# A minibinder for psyllid dihydrofolate reductase

A loop phenylalanine marks one side of this site on dihydrofolate reductase from Psyllidae, where aromatic rings of a 65-residue minibinder gather against it. Nothing here rests on a binding measurement: every structure and effect is computed.

Target sequence: MSEIRLNLIVAYCLSKGIGCNGSIPWNLRKDMTHFSKLTKKTENPTCVNAVIMGRKTWDSIPEKFRPLPGRFNVVLTRNSDLKSILTDKNVTTSSSLDEAIDLIRIKISNGEIENVWVIGGTSVYKESLNSPYCQNVYVTEIQKDFTCDTFFPTIPEKFQVSEDPNVPADIQKENDIEFQFKVYKKLN

Starting binder: DDDDADEAYAIARELWLALNNQIEKLQKRLEENGGEDPPDRARLKALQKMRSTVMFYMVYLEDQQ

In silico complex, binder last:
């Protein structure tokens, strides 16, 4: 049975800011495409990927646009009230990251889920970076600063910038904003 | 088709830009007033929520590709 691997995915600006008042102050179509392609990509067409998010991130997605389609959504919350309201089979809750990992591991062994993506927010990213299962951190580094009140944690030194065939290496430019896609992979 | 999705995205982006311009004006005004104007703070939050909703619609459009 293969060991589960967490992939974190995030876009942040020069200050490592990721949001302000529950909203994102930039608008980059190429980053939206990047997020969609990476989080949905599977080698086996009968599998989907899982996306793990905190309750605040779930709440920030308008009801009409959640759960994220084509992916199994896991919302980390200690509040059981959300679980009793959710009727969509493509979303569930877990009380902790470890509980979510245990659930997803079963679904991987059953051939239902292939890859696992952590999509925010700050506290879930921090907990995931400290997890022994964290393997890859996919970062969109935006070369402009924006006013933010939430920030991505420091990436531990055991993760280093590496090449990935699914990630373009060249500098991207959109609407006078330069950005670059990078992948930090855990050292052996 | 791809042309229809591109048109919807372009329209949504124009709305996003209009909302963003109003947000920046309010942020500047609040900065000049020392951040103490409850009606402007309430309007800023409402505009930020609208901008976020438009952005998620744009994400949804891209996700359908």
């Amino acid at each position: 049975m293969s060991e589960i691997r967490l992939n974190l995915i995030v876009a942040y600006c020069l200050s490592k800011g990721i949001g302000c008042n529950g909203s994102i102050p930039w608008n980059l179509r190429k980053d939206m495409t990047h997020f969609s392609k990476l989080t949905k990509k599977t080698e086996n067409p009968t599998c989907v990927n899982a996306v793990i998010m905190g309750r605040k991130t779930w709440d920030s997605i308008p009801e009409k646009f959640r759960p994220l389609p084509g992916r199994f959504n896991v919302v980390l919350t200690r509040n059981s009230d959300l679980k009793s309201i959710l009727t969509d089979k493509n979303v569930t809750t877990s009380s902790s990251l470890d509980e979510a990992i245990d659930l997803i591991r079963i679904k991987i062994s059953n051939g239902e889920i292939e890859n696992v993506w952590v999509i925010g927010g700050t506290s879930v990213y921090k907990e995931s970076l400290n997890s022994p299962y964290c393997q890859n951190v996919y970062v969109t580094e935006i070369q402009k600063d924006f006013t933010c009140d939430t920030f991505f944690p420091t990436i531990p030194e055991k993760f280093q910038v590496s090449e990935d065939p699914n990630v373009p290496a060249d500098i991207q430019k959109e609407n006078d904003i330069e950005f670059q896609f990078k992948v930090y992979k855990k050292l052996n | 088709d791809d042309d229809d999705a591109d048109e919807a995205y372009a329209i949504a982006r124009e709305l996003w830009l209009a909302l963003n311009n109003q947000i920046e004006k309010l942020q500047k005004r609040l900065e000049e007033n020392g951040g103490e104007d409850p009606p402007d703070r309430a309007r800023l939050k409402a505009l930020q929520k609208m901008r976020s909703t438009v952005m998620f619609y744009m994400v949804y459009l891209e996700d359908q590709q």

The binder's first helix lies along target P25 to M32. Its second runs from target N21, past P62 and F65, to K40 and R71. Each variant makes changes in the working design, initially the starting binder, and is compared with it.

## M58Q

What happens when methionine in the second helix becomes glutamine? Computed binding goes up, and this variant becomes the working design. Binder M58 rested against target N27 and M32. Glutamine keeps the M32 contact and hydrogen-bonds to N27, probably a better match for that polar neighbor. Binder D63 also gains contact with target P69.

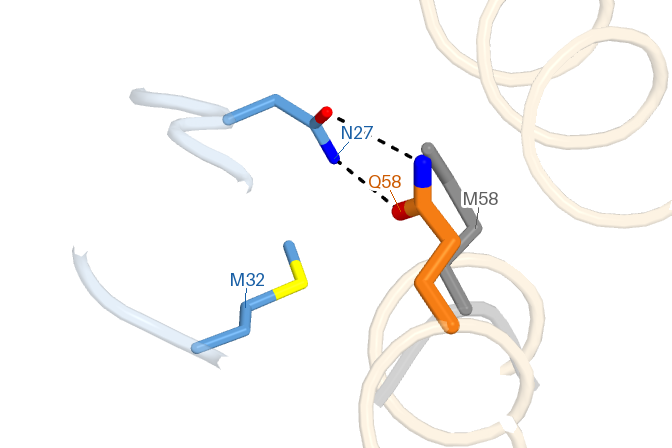
M58Q beside target N27 and M32, with the old side chain gray, the new one orange and target residues blue. Each close-up shows one of several predicted models, with close polar atoms joined by dashes; a bond that most other predictions lack is treated as absent in the text.

## M58Q's neighbor two places back: F56K

Can lysine stand in for this second-helix phenylalanine? Predicted affinity is far lower. Binder F56 sits against target S60, I61, P62 and F65, whereas the variant cannot be placed reliably. A charge likely suits this mostly nonpolar patch poorly, so F56 stays.

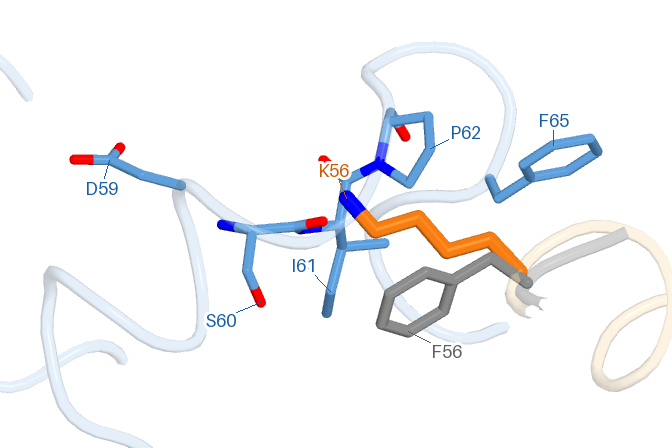
F56K overlaid on the earlier pose, near target S60, I61, P62 and F65.

## Y60F

Does binder Y60 need its hydroxyl? Computed binding holds steady without it. Either ring leans on target F65, suggesting that the hydroxyl adds little. With no gain, the working design keeps tyrosine.

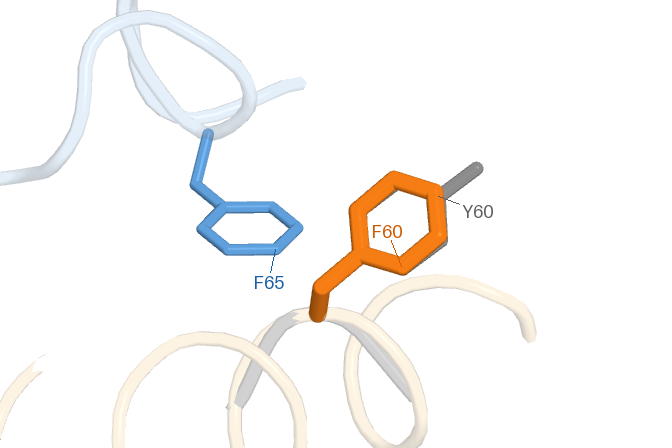
Y60F next to target F65.

## Q48S + D63W

What follows from shrinking one end of the second helix's contact face and enlarging the other? Computed binding drops sharply, and neither change is kept. Binder Q48 lay against target N21, which serine only grazes. Binder D63 hydrogen-bonded to target S36 and K40 and formed a salt bridge with R71; tryptophan merely rests on P69 and R71. Losing that polar network is a plausible cause, though the serine may contribute.

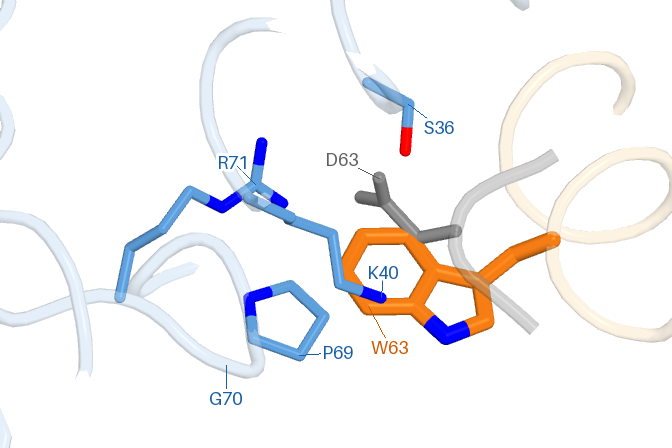
D63W among target S36, K40, P69 and R71.

## F56M

How does a flexible, nonpolar chain fare at binder position 56? Predicted affinity is essentially unchanged. Methionine retains target I61 and P62 but lets go of S60 and F65, while binder M55 picks up target N27 and M32. The ring appears dispensable, though the working design retains it.

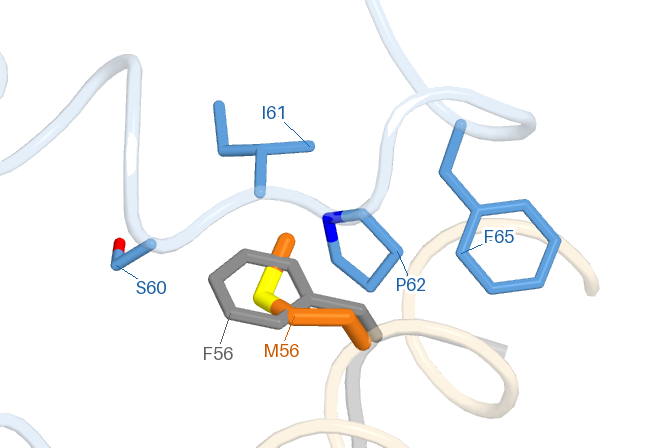
F56M with target S60, I61, P62 and F65.

## R51Q + Y60V

What do two smaller side chains on the second helix do? They send computed binding down and are discarded. Glutamine preserves binder R51's hydrogen bond to target S23, and valine still meets target F65. The contacts do not explain the loss, although valine offers less surface than tyrosine and favors helices less.

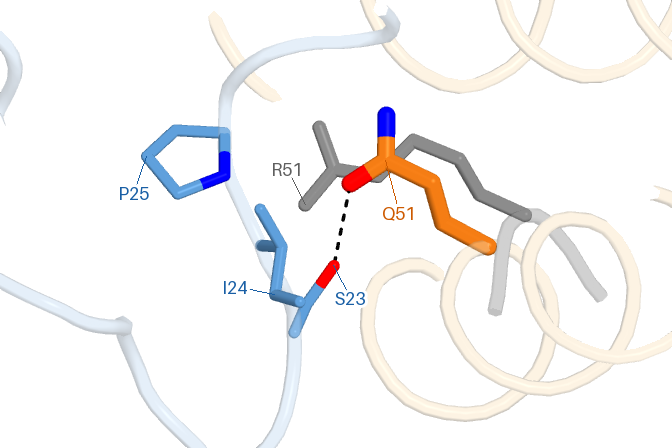
R51Q near target S23, I24 and P25.

## F56Y + Q58Y

What about tyrosine at both binder positions? Predicted affinity is much lower, so the pair is dropped. Y56 still meets target I61, P62 and F65 and adds M32, but Y58 lies against target R29, abandoning glutamine's bond to N27. The binder settles differently, and its D6 and Y9 lose R29. Crowding may be responsible, but neither tyrosine can be singled out.

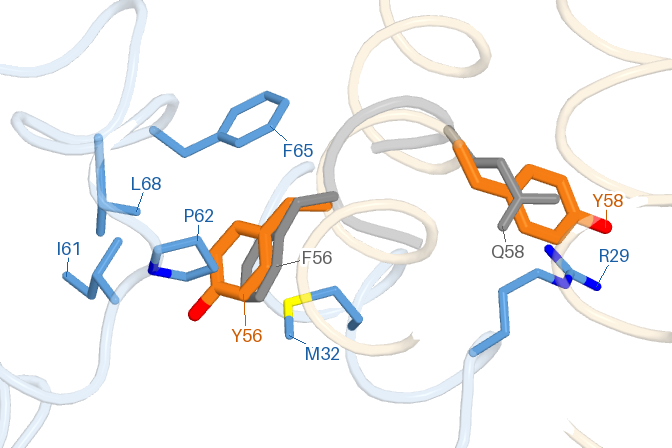
F56Y + Q58Y near target R29, M32, I61, P62 and F65, with the old binder overlaid on the new pose.

## R51G + F56I

Can the binder trade arginine for glycine and phenylalanine for isoleucine? Computed binding stays level, leaving the working design as it is. Glycine gives up the hydrogen bond to target S23, while isoleucine covers target I61, P62 and F65. The bond seems expendable here, perhaps offset by new contacts from binder S52 and M55.

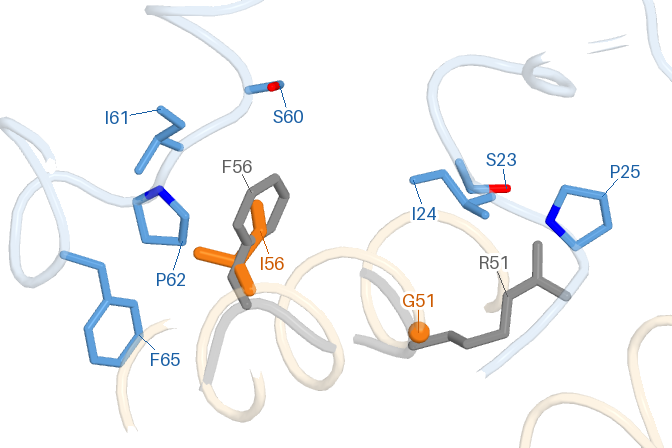
R51G + F56I with target S23, P25, I61, P62 and F65.

## R13M + W16M

How do two methionines serve the first helix? Computed binding falls steeply, and both are rejected. Binder R13 touched target N27 and hydrogen-bonded to N175, while W16 spread across target P25, W26 and N27. M13 makes no lasting contact, M16 only brushes N27, and the binder moves. The broad indole may help seat this helix, but its role is not separated from the arginine's.

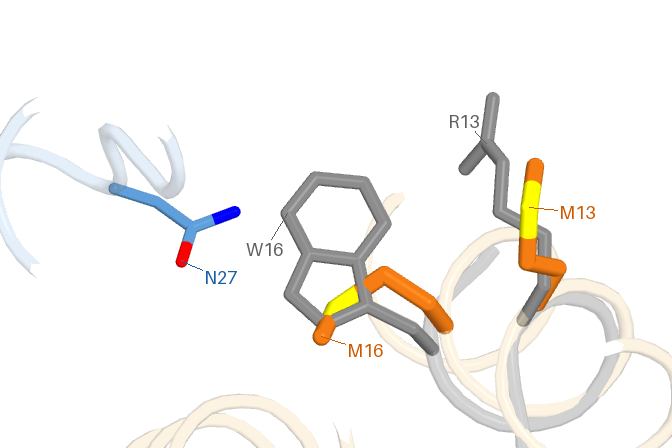
R13M + W16M near target N27, with the old binder overlaid on the new pose.

## F56I + Y60G

What if both of these second-helix rings go? Predicted affinity is lower, so the working design keeps them. Isoleucine now meets only target S60 and P62, and glycine scarcely reaches F65. Since F56I was tolerated alongside R51G, suspicion falls on G60, which removes a packing surface and may loosen the helix.

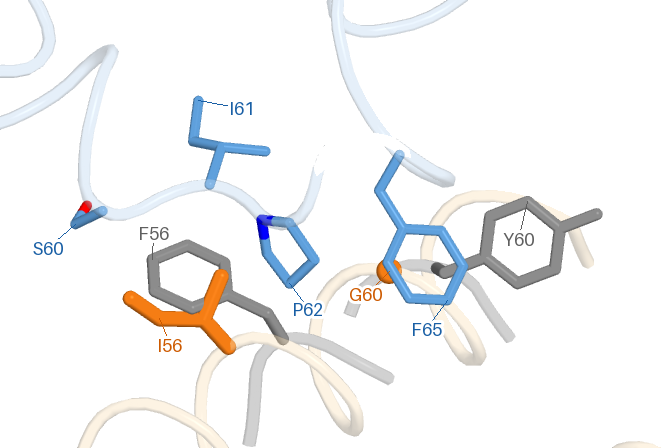
F56I + Y60G beside target S60, I61, P62 and F65.

## R13F + M55E

What comes of a new ring on the first helix and an acid on the second? Computed binding goes down, and neither carries forward. Binder F13 touches target N27 and N175 but cannot make arginine's hydrogen bond. Binder E55 exchanges methionine's nonpolar contact with target I24 for a hydrogen bond to S23, and binder W16 loses target P25. Either change could be costly.

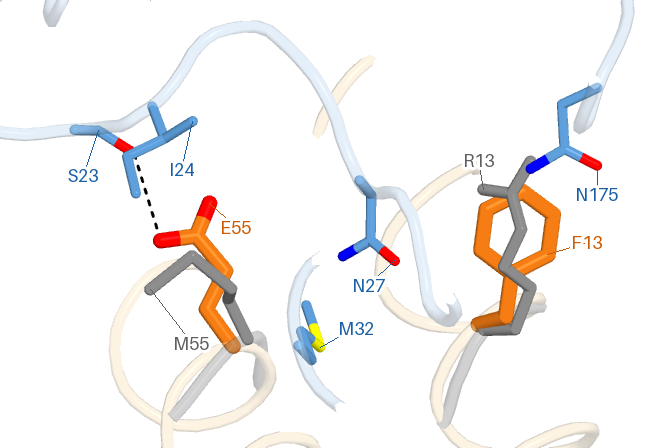
R13F + M55E with target S23, I24, N27 and N175.

## Y60V + D63I

How do branched, nonpolar residues fare near the end of the second helix? Predicted affinity is far lower, and the pair is set aside. Valine keeps contact with target F65, but isoleucine just skims target S36 and K40, losing aspartate's hydrogen bonds and its salt bridge to R71. The drop exceeds that of R51Q + Y60V, which points toward the loss of binder D63.

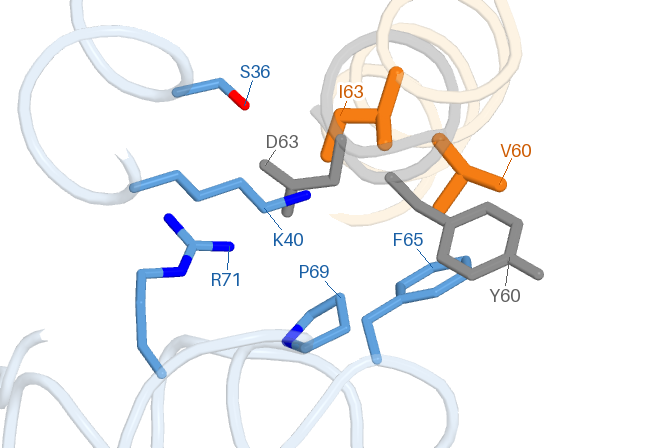
Y60V + D63I among target S36, K40, F65 and R71.

## Y57P

Can proline occupy binder position 57? Computed binding plunges, so tyrosine remains. Y57 lay against target F65, and the variant has no dependable bound arrangement. Proline lacks the backbone NH that a helix needs, so distortion of the second helix may matter more than the missing ring.

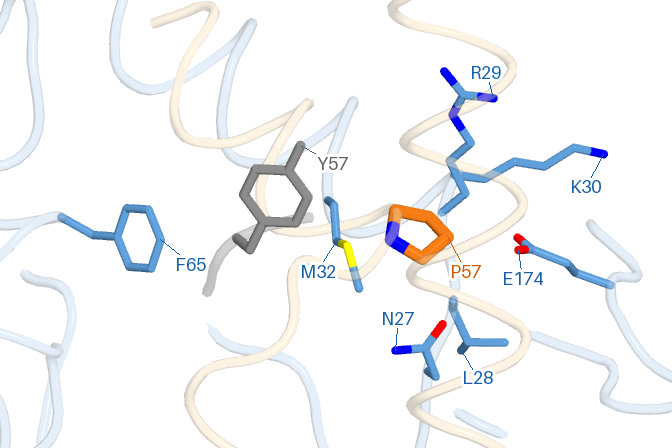
Y57P overlaid on the earlier pose, with target N27, R29, M32 and F65.

## M55F

Is there room for a ring at binder position 55? Predicted affinity is comparable, and the change is not adopted. Phenylalanine keeps methionine's contact with target I24 and also reaches M32. This spot seems to accept extra nonpolar bulk without rewarding it.

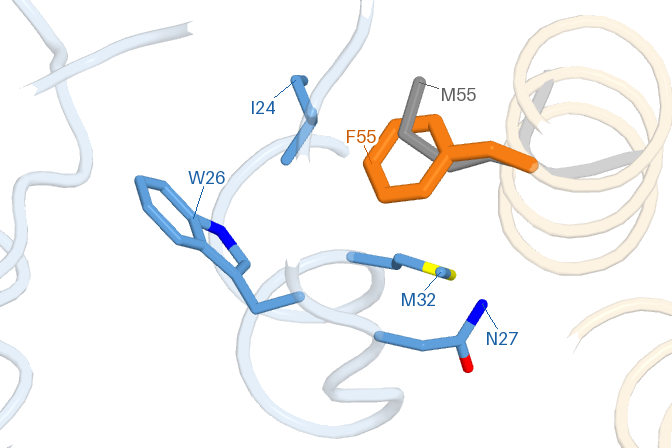
M55F near target I24 and M32.

## Y9E

What does an acid at binder position 9, facing target R29, do? Computed binding declines, and Y9 stays. Tyrosine lay against target R29 and M32 and hydrogen-bonded to the R29 backbone. Glutamate gains a salt bridge to R29 but loses that bond and the M32 contact. The charge pair apparently cannot replace what the larger residue provides.

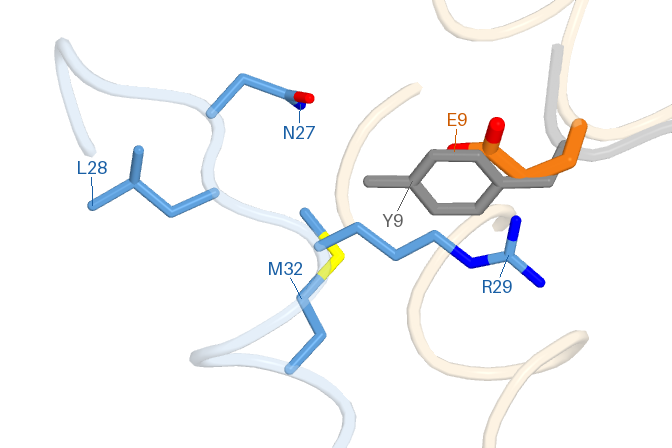
Y9E beside target R29 and M32.

## S52R

What happens when this small second-helix residue grows? Computed binding shows no real change, so serine remains. Binder S52 only skirted target G22, S23 and S60. Arginine settles against S23, but binder R51 loses its hydrogen bond there, so the effects may cancel.

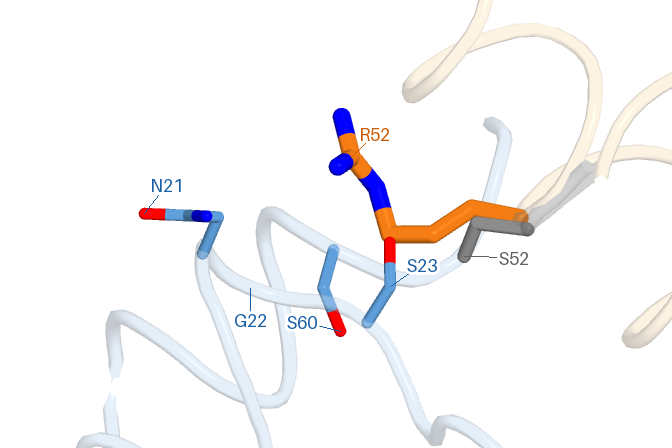
S52R near target G22, S23 and S60.

## D6E + E62I

What results from lengthening one acid and making another nonpolar? Predicted affinity is higher, and both changes enter the working design. Binder E6 maintains aspartate's salt bridge to target R29. Binder I62 gives up glutamate's salt bridge to R29 and hydrogen bond to target T33, nestling against M32 and T33 instead. Binder Y9 loses target M32 and its bond to the R29 backbone. Isoleucine may cover M32 better while E6 satisfies the arginine, but neither change is tested alone.

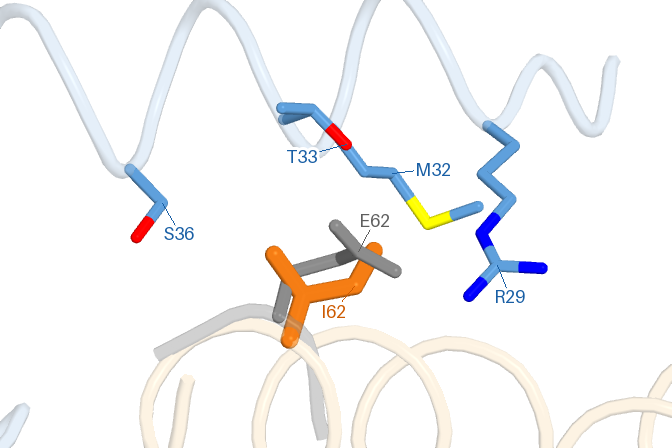
E62I among target R29, M32, T33 and S36.

## What this target wants

The best design overall carries D6E + M58Q + E62I, with higher predicted affinity than the start and a confidently modelled interface.

Final binder: DDDDAEEAYAIARELWLALNNQIEKLQKRLEENGGEDPPDRARLKALQKMRSTVMFYQVYLIDQQ

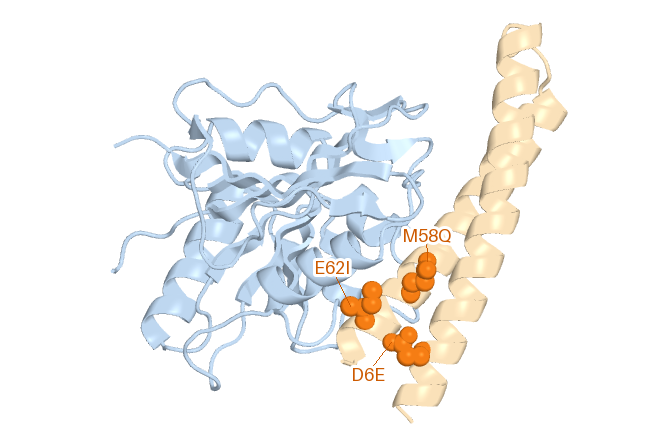
The final complex, with the target pale blue, the binder pale orange and side chains that differ from the start as orange spheres.

On the binder's first helix, the predictions favor an acid at 6 facing target R29, tyrosine over glutamate at 9, and keeping R13 and W16 by the target loop around N27.

On the second helix, they favor nonpolar residues at 55 and 56, against target I24 and the I61–P62 patch, and rings at 57 and 60 against target F65. Glutamine at 58, bonding to target N27, is the one gain traced to a single change. Isoleucine at 62 suits target M32 and T33, at least alongside E6. Aspartate at 63 appears important for target S36, K40 and R71, although it is only ever replaced in paired changes. Binder positions 51 and 52 look more forgiving.

The predictions argue against lysine at binder position 56, proline at 57, tyrosines at both 56 and 58, and combinations that shrink 60 or put a hydrophobic residue at 63.